Mutational analysis of a minibinder against MgrA

The target was the HTH-type transcriptional regulator MgrA.

Target sequence: MSNSTGIPPSKLHLGLLIHLSNQFKDQLITQYFSPMGITGAQFKVLISIFKGFNSPVEVSKNLVMDTGAMSRMLERMVKRDLIVRNVNPEDKRQVILALTEKGQELCEAFQNDALASIIGTLTERLTPEESKQLNELLIKMLPDEITERHL

Starting binder sequence: SPDQALIRRLLRAVIRSGGSRSDIRRMRRLAKRVDDHPDSDIADDAIAQAFEVLQYVRTFGPTPD

The two are predicted to dock like this:
Amino acid sequence: MSNSTGIPPSKLHLGLLIHLSNQFKDQLITQYFSPMGITGAQFKVLISIFKGFNSPVEVSKNLVMDTGAMSRMLERMVKRDLIVRNVNPEDKRQVILALTEKGQELCEAFQNDALASIIGTLTERLTPEESKQLNELLIKMLPDEITERHL
Amino acid sequence: SPDQALIRRLLRAVIRSGGSRSDIRRMRRLAKRVDDHPDSDIADDAIAQAFEVLQYVRTFGPTPD
Repeated sequence: MSNSTGIPPSKLHLGLLIHLSNQFKDQLITQYFSPMGITGAQFKVLISIFKGFNSPVEVSKNLVMDTGAMSRMLERMVKRDLIVRNVNPEDKRQVILALTEKGQELCEAFQNDALASIIGTLTERLTPEESKQLNELLIKMLPDEITERHL
Repeated sequence: SPDQALIRRLLRAVIRSGGSRSDIRRMRRLAKRVDDHPDSDIADDAIAQAFEVLQYVRTFGPTPD
């Protein structure tokens, strides 16, 4: 018996659909930043710091990247004047990340200009009511612990 | 380079985790990008994408061909 999409459940199960949706979103973000010379991975670092995740360990968890690989990428981002690395005054073994003016402007431009356009493209095959329902169902599906971090 | 060594380890891990032909093809393209652009922002991005492929395959199984 097919699900409501007419596709057998074993082929386009929810896990794959979430993965494909995220890949599509990432492609749209990359297209937006590519003319500016900012890679998708670099943007994920920038937006994480912009939202208050200012340690390399936290940023690495959000990008599913180990801390060694992350450290090399962060060094290149510092050289490109996207971020600064500071020693944590409370714990000298820790690094605190902050956006430069350029990094801040990129994140603000994304939020003010690009985000609505990207969401519009993601949902262009849905009615406004279907888009609203999808949003509500995704919130319901996620643990409060996850969604509350972003309020 | 460290990035070239890393992308090869990630490719082998995807294979061992049961990655599909599509998964392996994507990993090989990412490895080529690292080879063509060592020690660069492009290599960083390719590495990040490779980690995402591996995590997905380990969590949800191979991407369909």

All structures and effects described here are unverified predictions from a structural model, not measurements.

Trial 1 introduced R26H in helix 2 of the binder and T63F in a loop. R26 had only grazed target Q23, and T63 had no lasting contact. Predicted binding was essentially unchanged, and the starting design remained the parent. H26 did not engage the target and F63 only brushed its H13, so little was gained or lost.

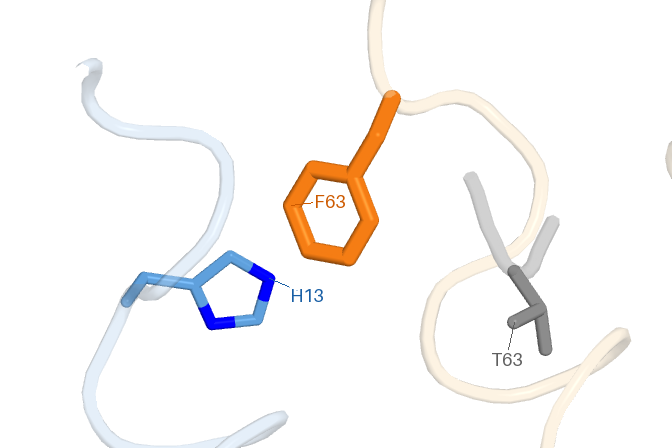
T63F near target H13, with the old binder laid onto the new pose, the old side chain in gray, the new one in orange and target residues in blue. Throughout, dashed lines are the polar contacts of just the one model drawn; some don't hold up in repeat predictions, and the text doesn't count them.

Trial 2 made E52P in helix 3. E52 had formed a salt bridge with target K44 but also lay near the like charge of target D26. Computed binding went up, and the variant became the parent. P52 scarcely reached target H19, and binder Q55 stopped packing against target V64. Relief of repulsion from D26 may have outweighed the lost bridge, although proline is usually costly within a helix.

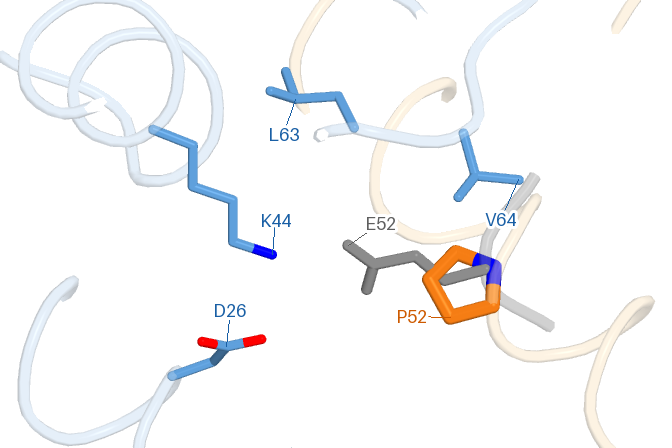
E52P with target D26, K44, L63 and V64.

Trial 3 combined D45N and F60H in helix 3. D45 had packed against target T39 and A41 and hydrogen-bonded to the A41 backbone, while F60 had rested on target H13 and G15. Predicted binding was weaker, and the parent was kept. N45 retained the hydrogen bond and the T39 contact, but the more polar H60 made no stable contact. Binder F51 also left target V64, while binder D41 and Y56 gained contacts. Lost phenyl packing was a plausible cause, though not an isolated one.

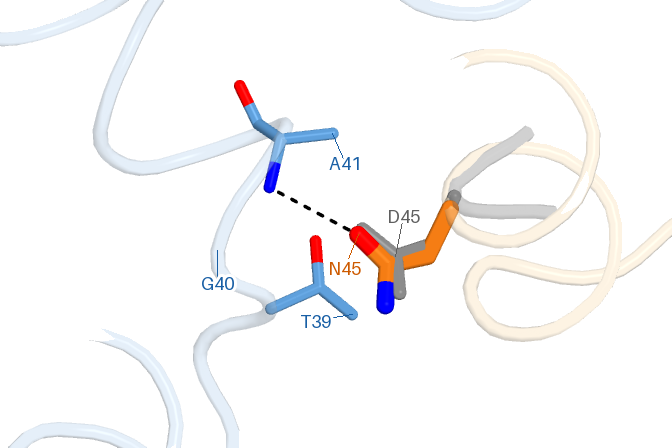
D45N with target T39, G40 and A41.

Trial 4 made D3E in helix 1, D39Y in a loop, and D44E and F51L in helix 3. All three aspartates had formed salt bridges with target R76, with D3 also pairing with R72 and D44 packing on M73 and R76. F51 had covered target V64, M65 and D66. The variant was far inferior by the score and was discarded. The model could not place it reliably, possibly because charge pairing and aromatic packing were disturbed together.

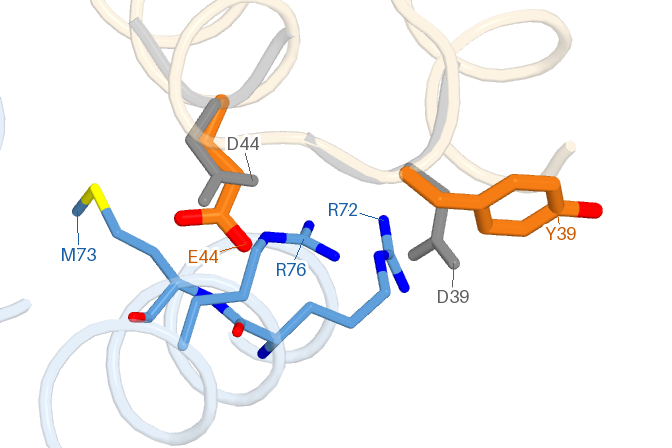
D44E and D39Y laid onto the parent's pose, with target R72, M73 and R76.

Trial 5 tested Q55E at a helix 3 position in marginal contact with target V64. The predicted effect was neutral, so the parent stood. E55 was equally peripheral, and binder D41 gained packing against target Q42. The added charge apparently had no partner to attract or repel.

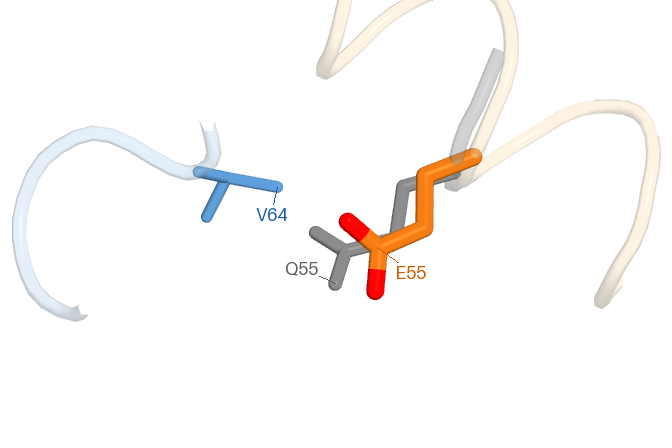
Q55E with target V64.

Trial 6 paired D3N with Y56F. D3 had formed salt bridges with target R72 and R76, and Y56, in helix 3, had packed on target L16 and H19. Predicted binding was improved, and both mutations were carried forward. N3 hydrogen-bonded to R72, and F56 kept the tyrosine's packing. A ring without a hydroxyl may suit the surface at L16, and a charge at position 3 appeared dispensable, but the contributions were not separated.

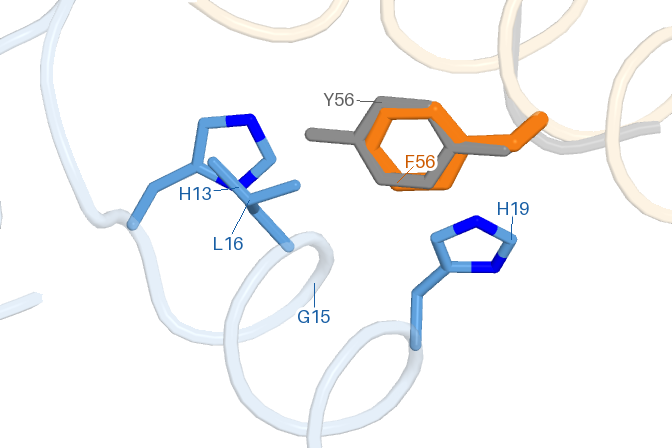
Y56F with target H13, G15, L16 and H19.

Trial 7 made D39E and the reversion P52E. In this parent, D39 only skimmed target R76, as P52 did target H19. Predicted binding was stronger, giving a new parent. E39 formed a salt bridge with R76, presumably through its longer reach, and E52 again paired with target K44, now without a close approach to D26. Binder F60 spread onto target L16 and H19, while binder P64 left L16. Read with trial 2, this suggested that the value of E52 depended on its position between K44 and D26, although D39E could have supplied the gain.

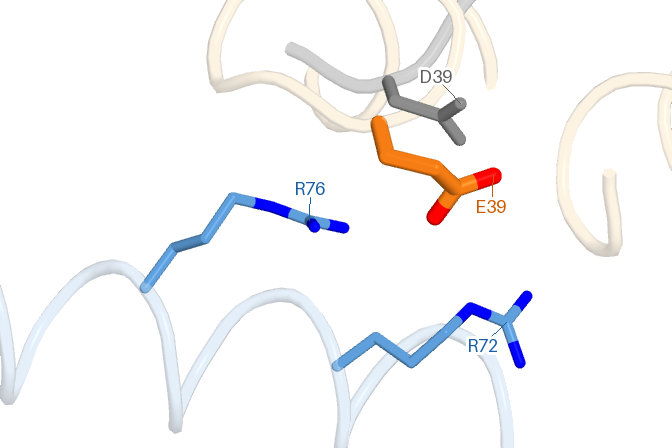
D39E with target R72 and R76.

Trial 8 combined D45L and F60Q. D45 had packed on target T39 and hydrogen-bonded to the A41 backbone, and F60 had lain across target H13, G15, L16 and H19. Computed binding went down sharply, and neither mutation was kept. No dependable pose emerged. A leucine side chain cannot make that hydrogen bond and glutamine lacks a broad nonpolar face, so either could have been responsible.

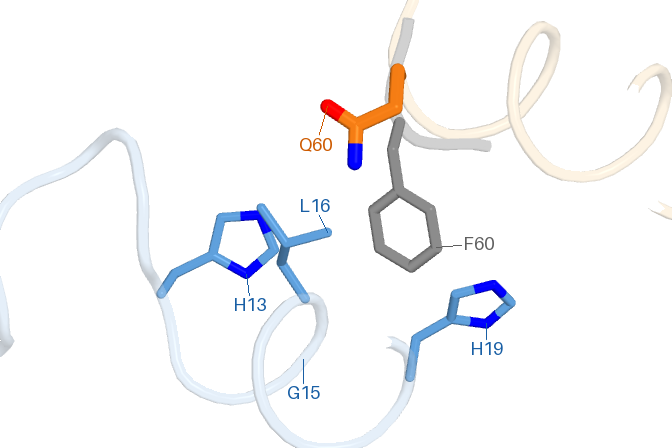
F60Q laid onto the parent's pose, with target H13, G15, L16 and H19.

Trial 9 introduced A5P in helix 1, R26K in helix 2, and I42E and F51Y in helix 3. Of the original residues, only F51 had been in steady contact, packing on target V64, M65 and D66. This variant was superior by the score and became the parent. Y51 preserved the packing and added a hydrogen bond to D66, while the other new residues stayed off the target. The hydroxyl offered the most direct explanation, but indirect effects of the other mutations could not be excluded.

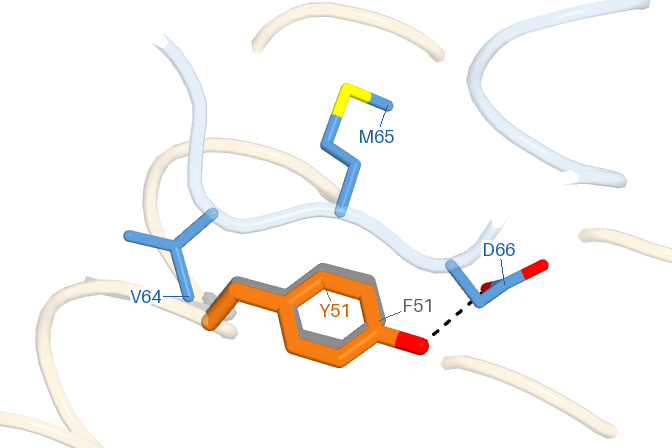
F51Y with target V64, M65 and D66.

Trial 10 tested D44Q alone. D44 had packed against target M73 and R76 and formed a salt bridge with the latter. The predicted effect was negative, and D44 was retained. Q44 kept the packing and hydrogen-bonded to the backbone of target R72, but lost the salt bridge. Binder E39 exchanged its own bridge to R76 for a backbone hydrogen bond, and binder D41 paired with R76. Packing of D41 on target Q42 and of binder I47 on target M65 disappeared. The charge at position 44 probably helped organize this region.

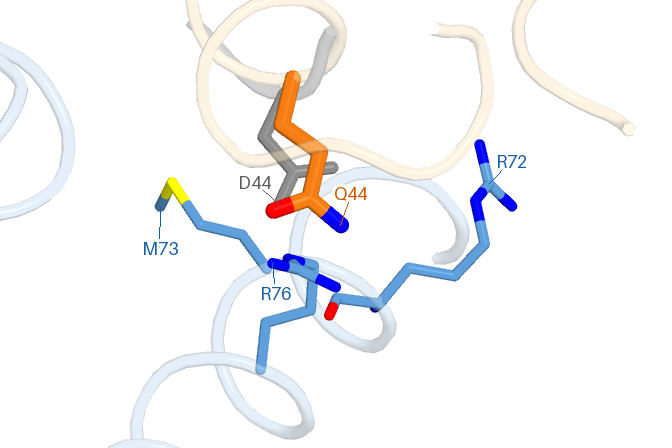
D44Q with target R72, M73 and R76.

Trial 11 made D41A and E52Y, both in helix 3. D41 had packed against and hydrogen-bonded to target Q42 and formed a salt bridge with target R80, while E52 had paired with target K44. Predicted binding was greatly reduced, and the parent was retained. A41 of the binder only grazed target T39, Q42 and R76, and Y52 found no steady partner. Removing both acidic anchors was the likely cause.

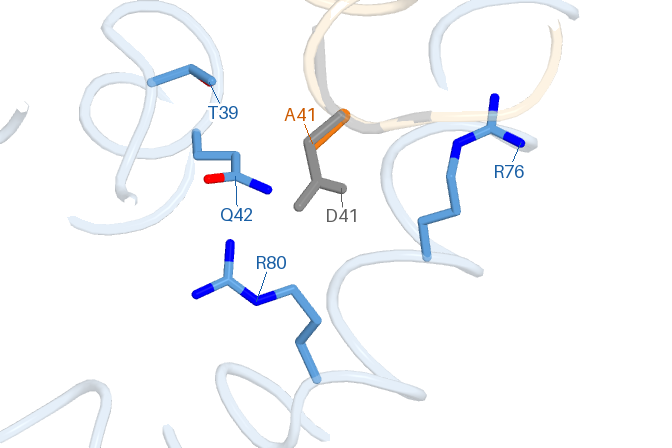
D41A with target T39, Q42, R76 and R80.

Trial 12 combined L6I in helix 1 with F60I. L6 had lightly touched target D66, A69 and R72, and F60 had covered target H13, G15, L16 and H19. The variant was inferior by the score and was dropped. I6 remained marginal, and I60 packed only on G15. Binder P64 returned to L16, and binder E52 moved close to target D26. Hydrophobicity alone seemed insufficient at position 60, where a flat ring covered more surface.

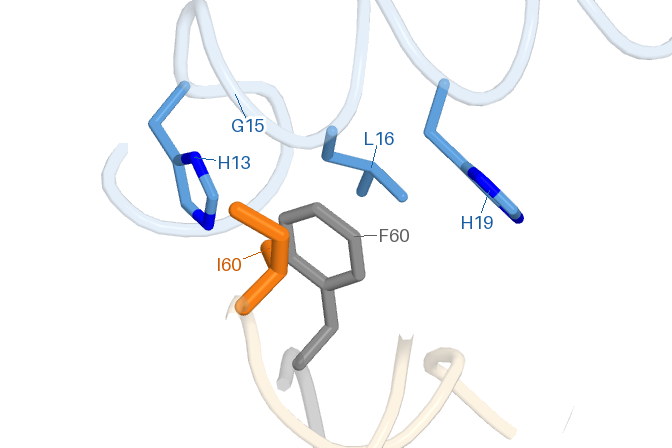
F60I with target H13, G15, L16 and H19.

Trial 13 made D41S and F60S, replacing the binder's partner for target Q42 and R80 and its ring over target H13, G15, L16 and H19. Computed binding went down, leaving the parent in place. S41 held the hydrogen bond to Q42 but lost the packing and the salt bridge, S60 lost steady contact, and binder E52 again approached target D26. Serine was probably too small for either site and lacked the charge that R80 favored.

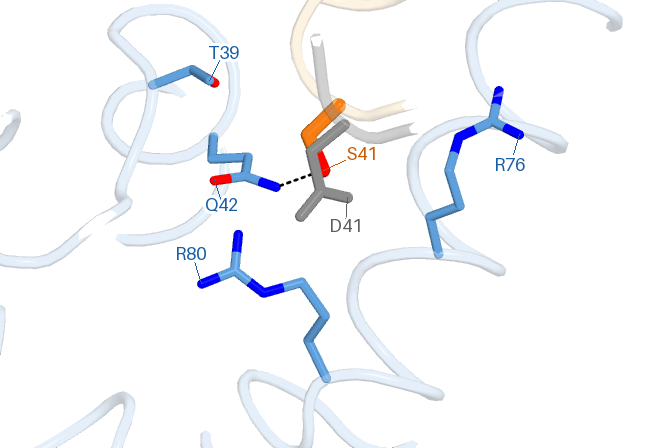
D41S with target T39, Q42, R76 and R80.

Trial 14 tested E39Y on the loop residue that formed a salt bridge with target R76. Predicted binding was much weaker, and E39 stayed. Y39 made only glancing contact with the arginine. Because this mutation was made alone, it showed the importance of position 39, most likely as a negative charge within reach of R76.

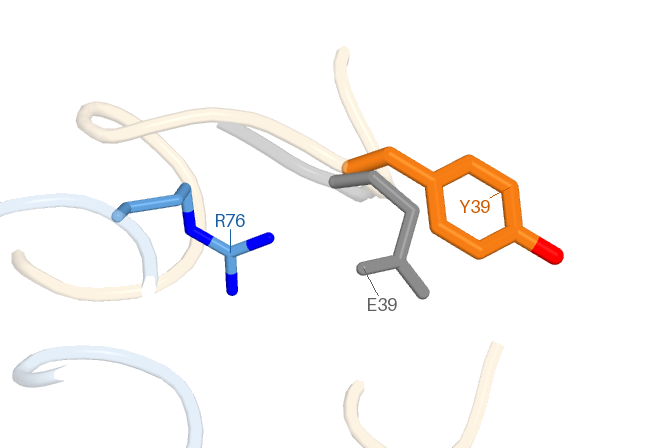
E39Y with target R76.

Trial 15 made P2Y in helix 1, S40D in the loop, and D44M and F56H in helix 3. P2 had packed on target R72, S40 had brushed R76, D44 had engaged M73 and R76, and F56 had rested on L16 and H19. The predicted effect was strongly negative, and the variant was set aside. Its placement on the target was uncertain. Loss of the charge at position 44 was consistent with trial 10, but any of the mutations could have contributed.

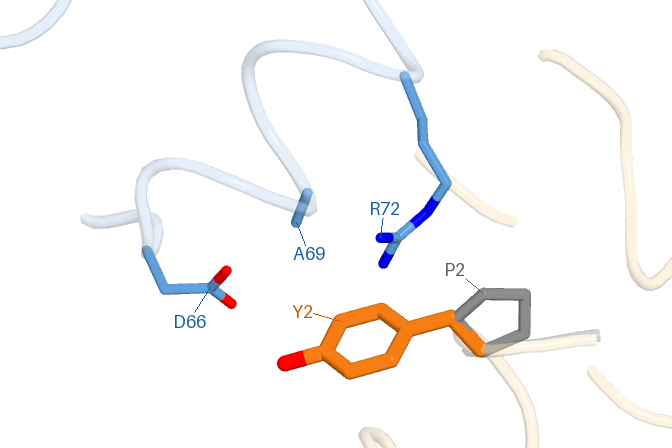
P2Y laid onto the parent's pose, with target D66, A69 and R72.

Trial 16 introduced R21P in helix 2 and I47V, Y51F and F56Y in helix 3. R21 had no stable target contact. I47 had packed on target M65, Y51 on V64, M65 and D66 with a hydrogen bond to D66, and F56 on L16 and H19. Predicted binding was reduced, so the parent was kept. The helix 3 replacements preserved their packing, but the hydrogen bond vanished. Binder F60 withdrew from L16 and H19, binder P64 settled on L16, and binder E52 neared target D26. These shifts may all have mattered, and P21, though off the target, may have strained its helix.

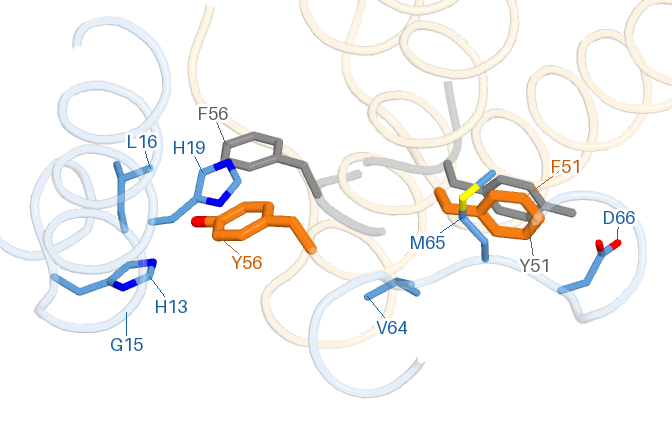
Y51F and F56Y with target H13, G15, L16, H19, V64, M65 and D66.

Trial 17 paired L6V with S40A. L6 had made only light contact with target D66, A69 and R72, as had S40 with target R76. Computed binding fell steeply, and both mutations were discarded. The model found no trustworthy pose. Such slight contacts did not explain the result, and an effect on the binder's own structure was possible.

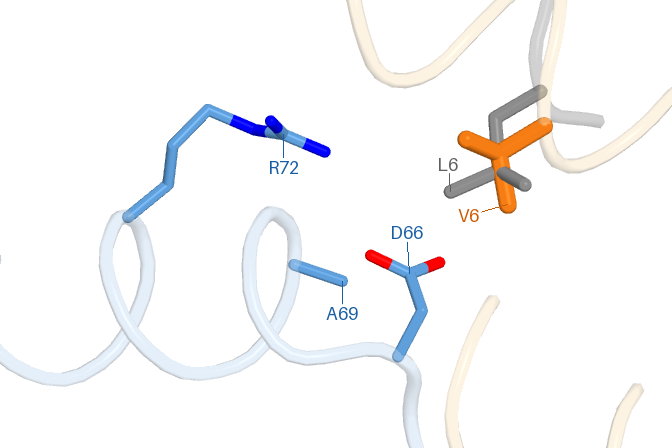
L6V with target D66, A69 and R72.

Trial 18 combined S40E and Y51V. S40 had lain at the edge of target R76, while Y51 had covered target V64, M65 and D66 and hydrogen-bonded to D66. By the score, the variant was far inferior, and the parent stood. The complex could not be modelled with confidence. Valine lacks the ring and the hydroxyl, but every variant altered at position 40 had lost a reliable pose, so the cause remained ambiguous.

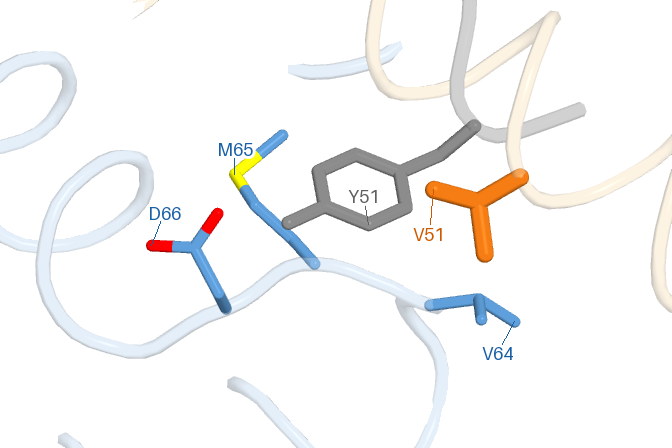
Y51V with target V64, M65 and D66.

Trial 19 made E39G and Y51F. E39 had formed the salt bridge with target R76, and Y51 had packed on target V64, M65 and D66, hydrogen-bonding to the last. Predicted binding was far weaker, and the parent was retained. G39 hardly reached R76, F51 packed without the hydrogen bond, and binder D41 lost its packing on target Q42. Since Y51F had accompanied a smaller decline in trial 16, and E39Y alone had caused a large one, the loss of E39 was probably the main factor.

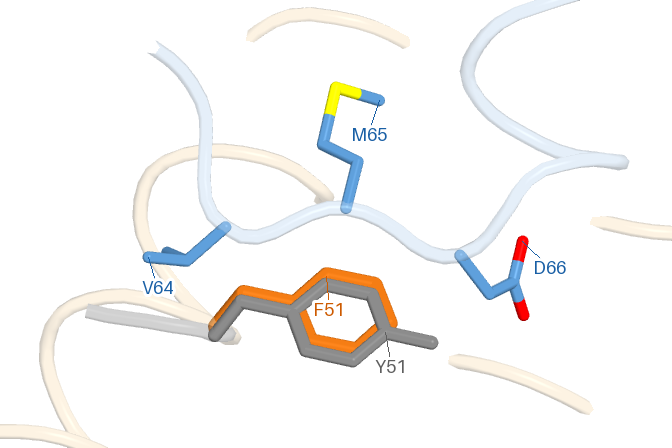
Y51F with target V64, M65 and D66.

The best design overall was the variant from trial 9, which differed from the start by D3N, A5P, R26K, D39E, I42E, F51Y and Y56F. It was far superior to the starting design by the score, and its interface was predicted with confidence.

Final binder sequence: SPNQPLIRRLLRAVIRSGGSRSDIRKMRRLAKRVDDHPESDEADDAIAQAYEVLQFVRTFGPTPD

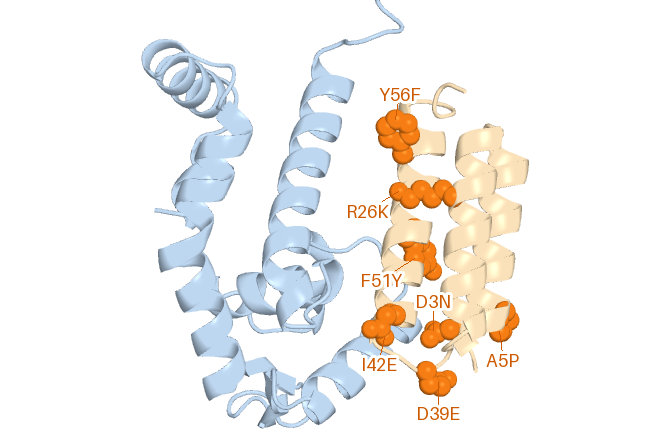
The final complex, with the target in pale blue, the binder in pale orange and side chains that differ from the start as orange spheres.

The predictions favored a binder that presented acidic and aromatic side chains along helix 3 and the preceding loop. The best-supported positions were binder E39 and D44, both paired with target R76, since each was costly to replace on its own. Binder D41 supplied a carboxylate for target Q42 and R80, and binder D45 hydrogen-bonded to the backbone of target A41. Glutamate at binder position 52 appeared useful when it reached target K44 while staying clear of D26. In helix 1, P2 and a neutral N3 sufficed against target R72.

The favored nonpolar contacts, inferred from combined mutations, came from a tyrosine at binder position 51, covering target V64 to D66 and hydrogen-bonding to D66, and from phenylalanines at 56 and 60, covering target L16 and H19, with F60 extending to H13 and G15. Binder I47 and A48 added packing on target M65. The predictions argued against removing the charges that faced target R76 and R80, and against smaller or more polar replacements for the rings at 51 and 60. They also suggested caution in altering binder L6 and S40, despite their slight contacts.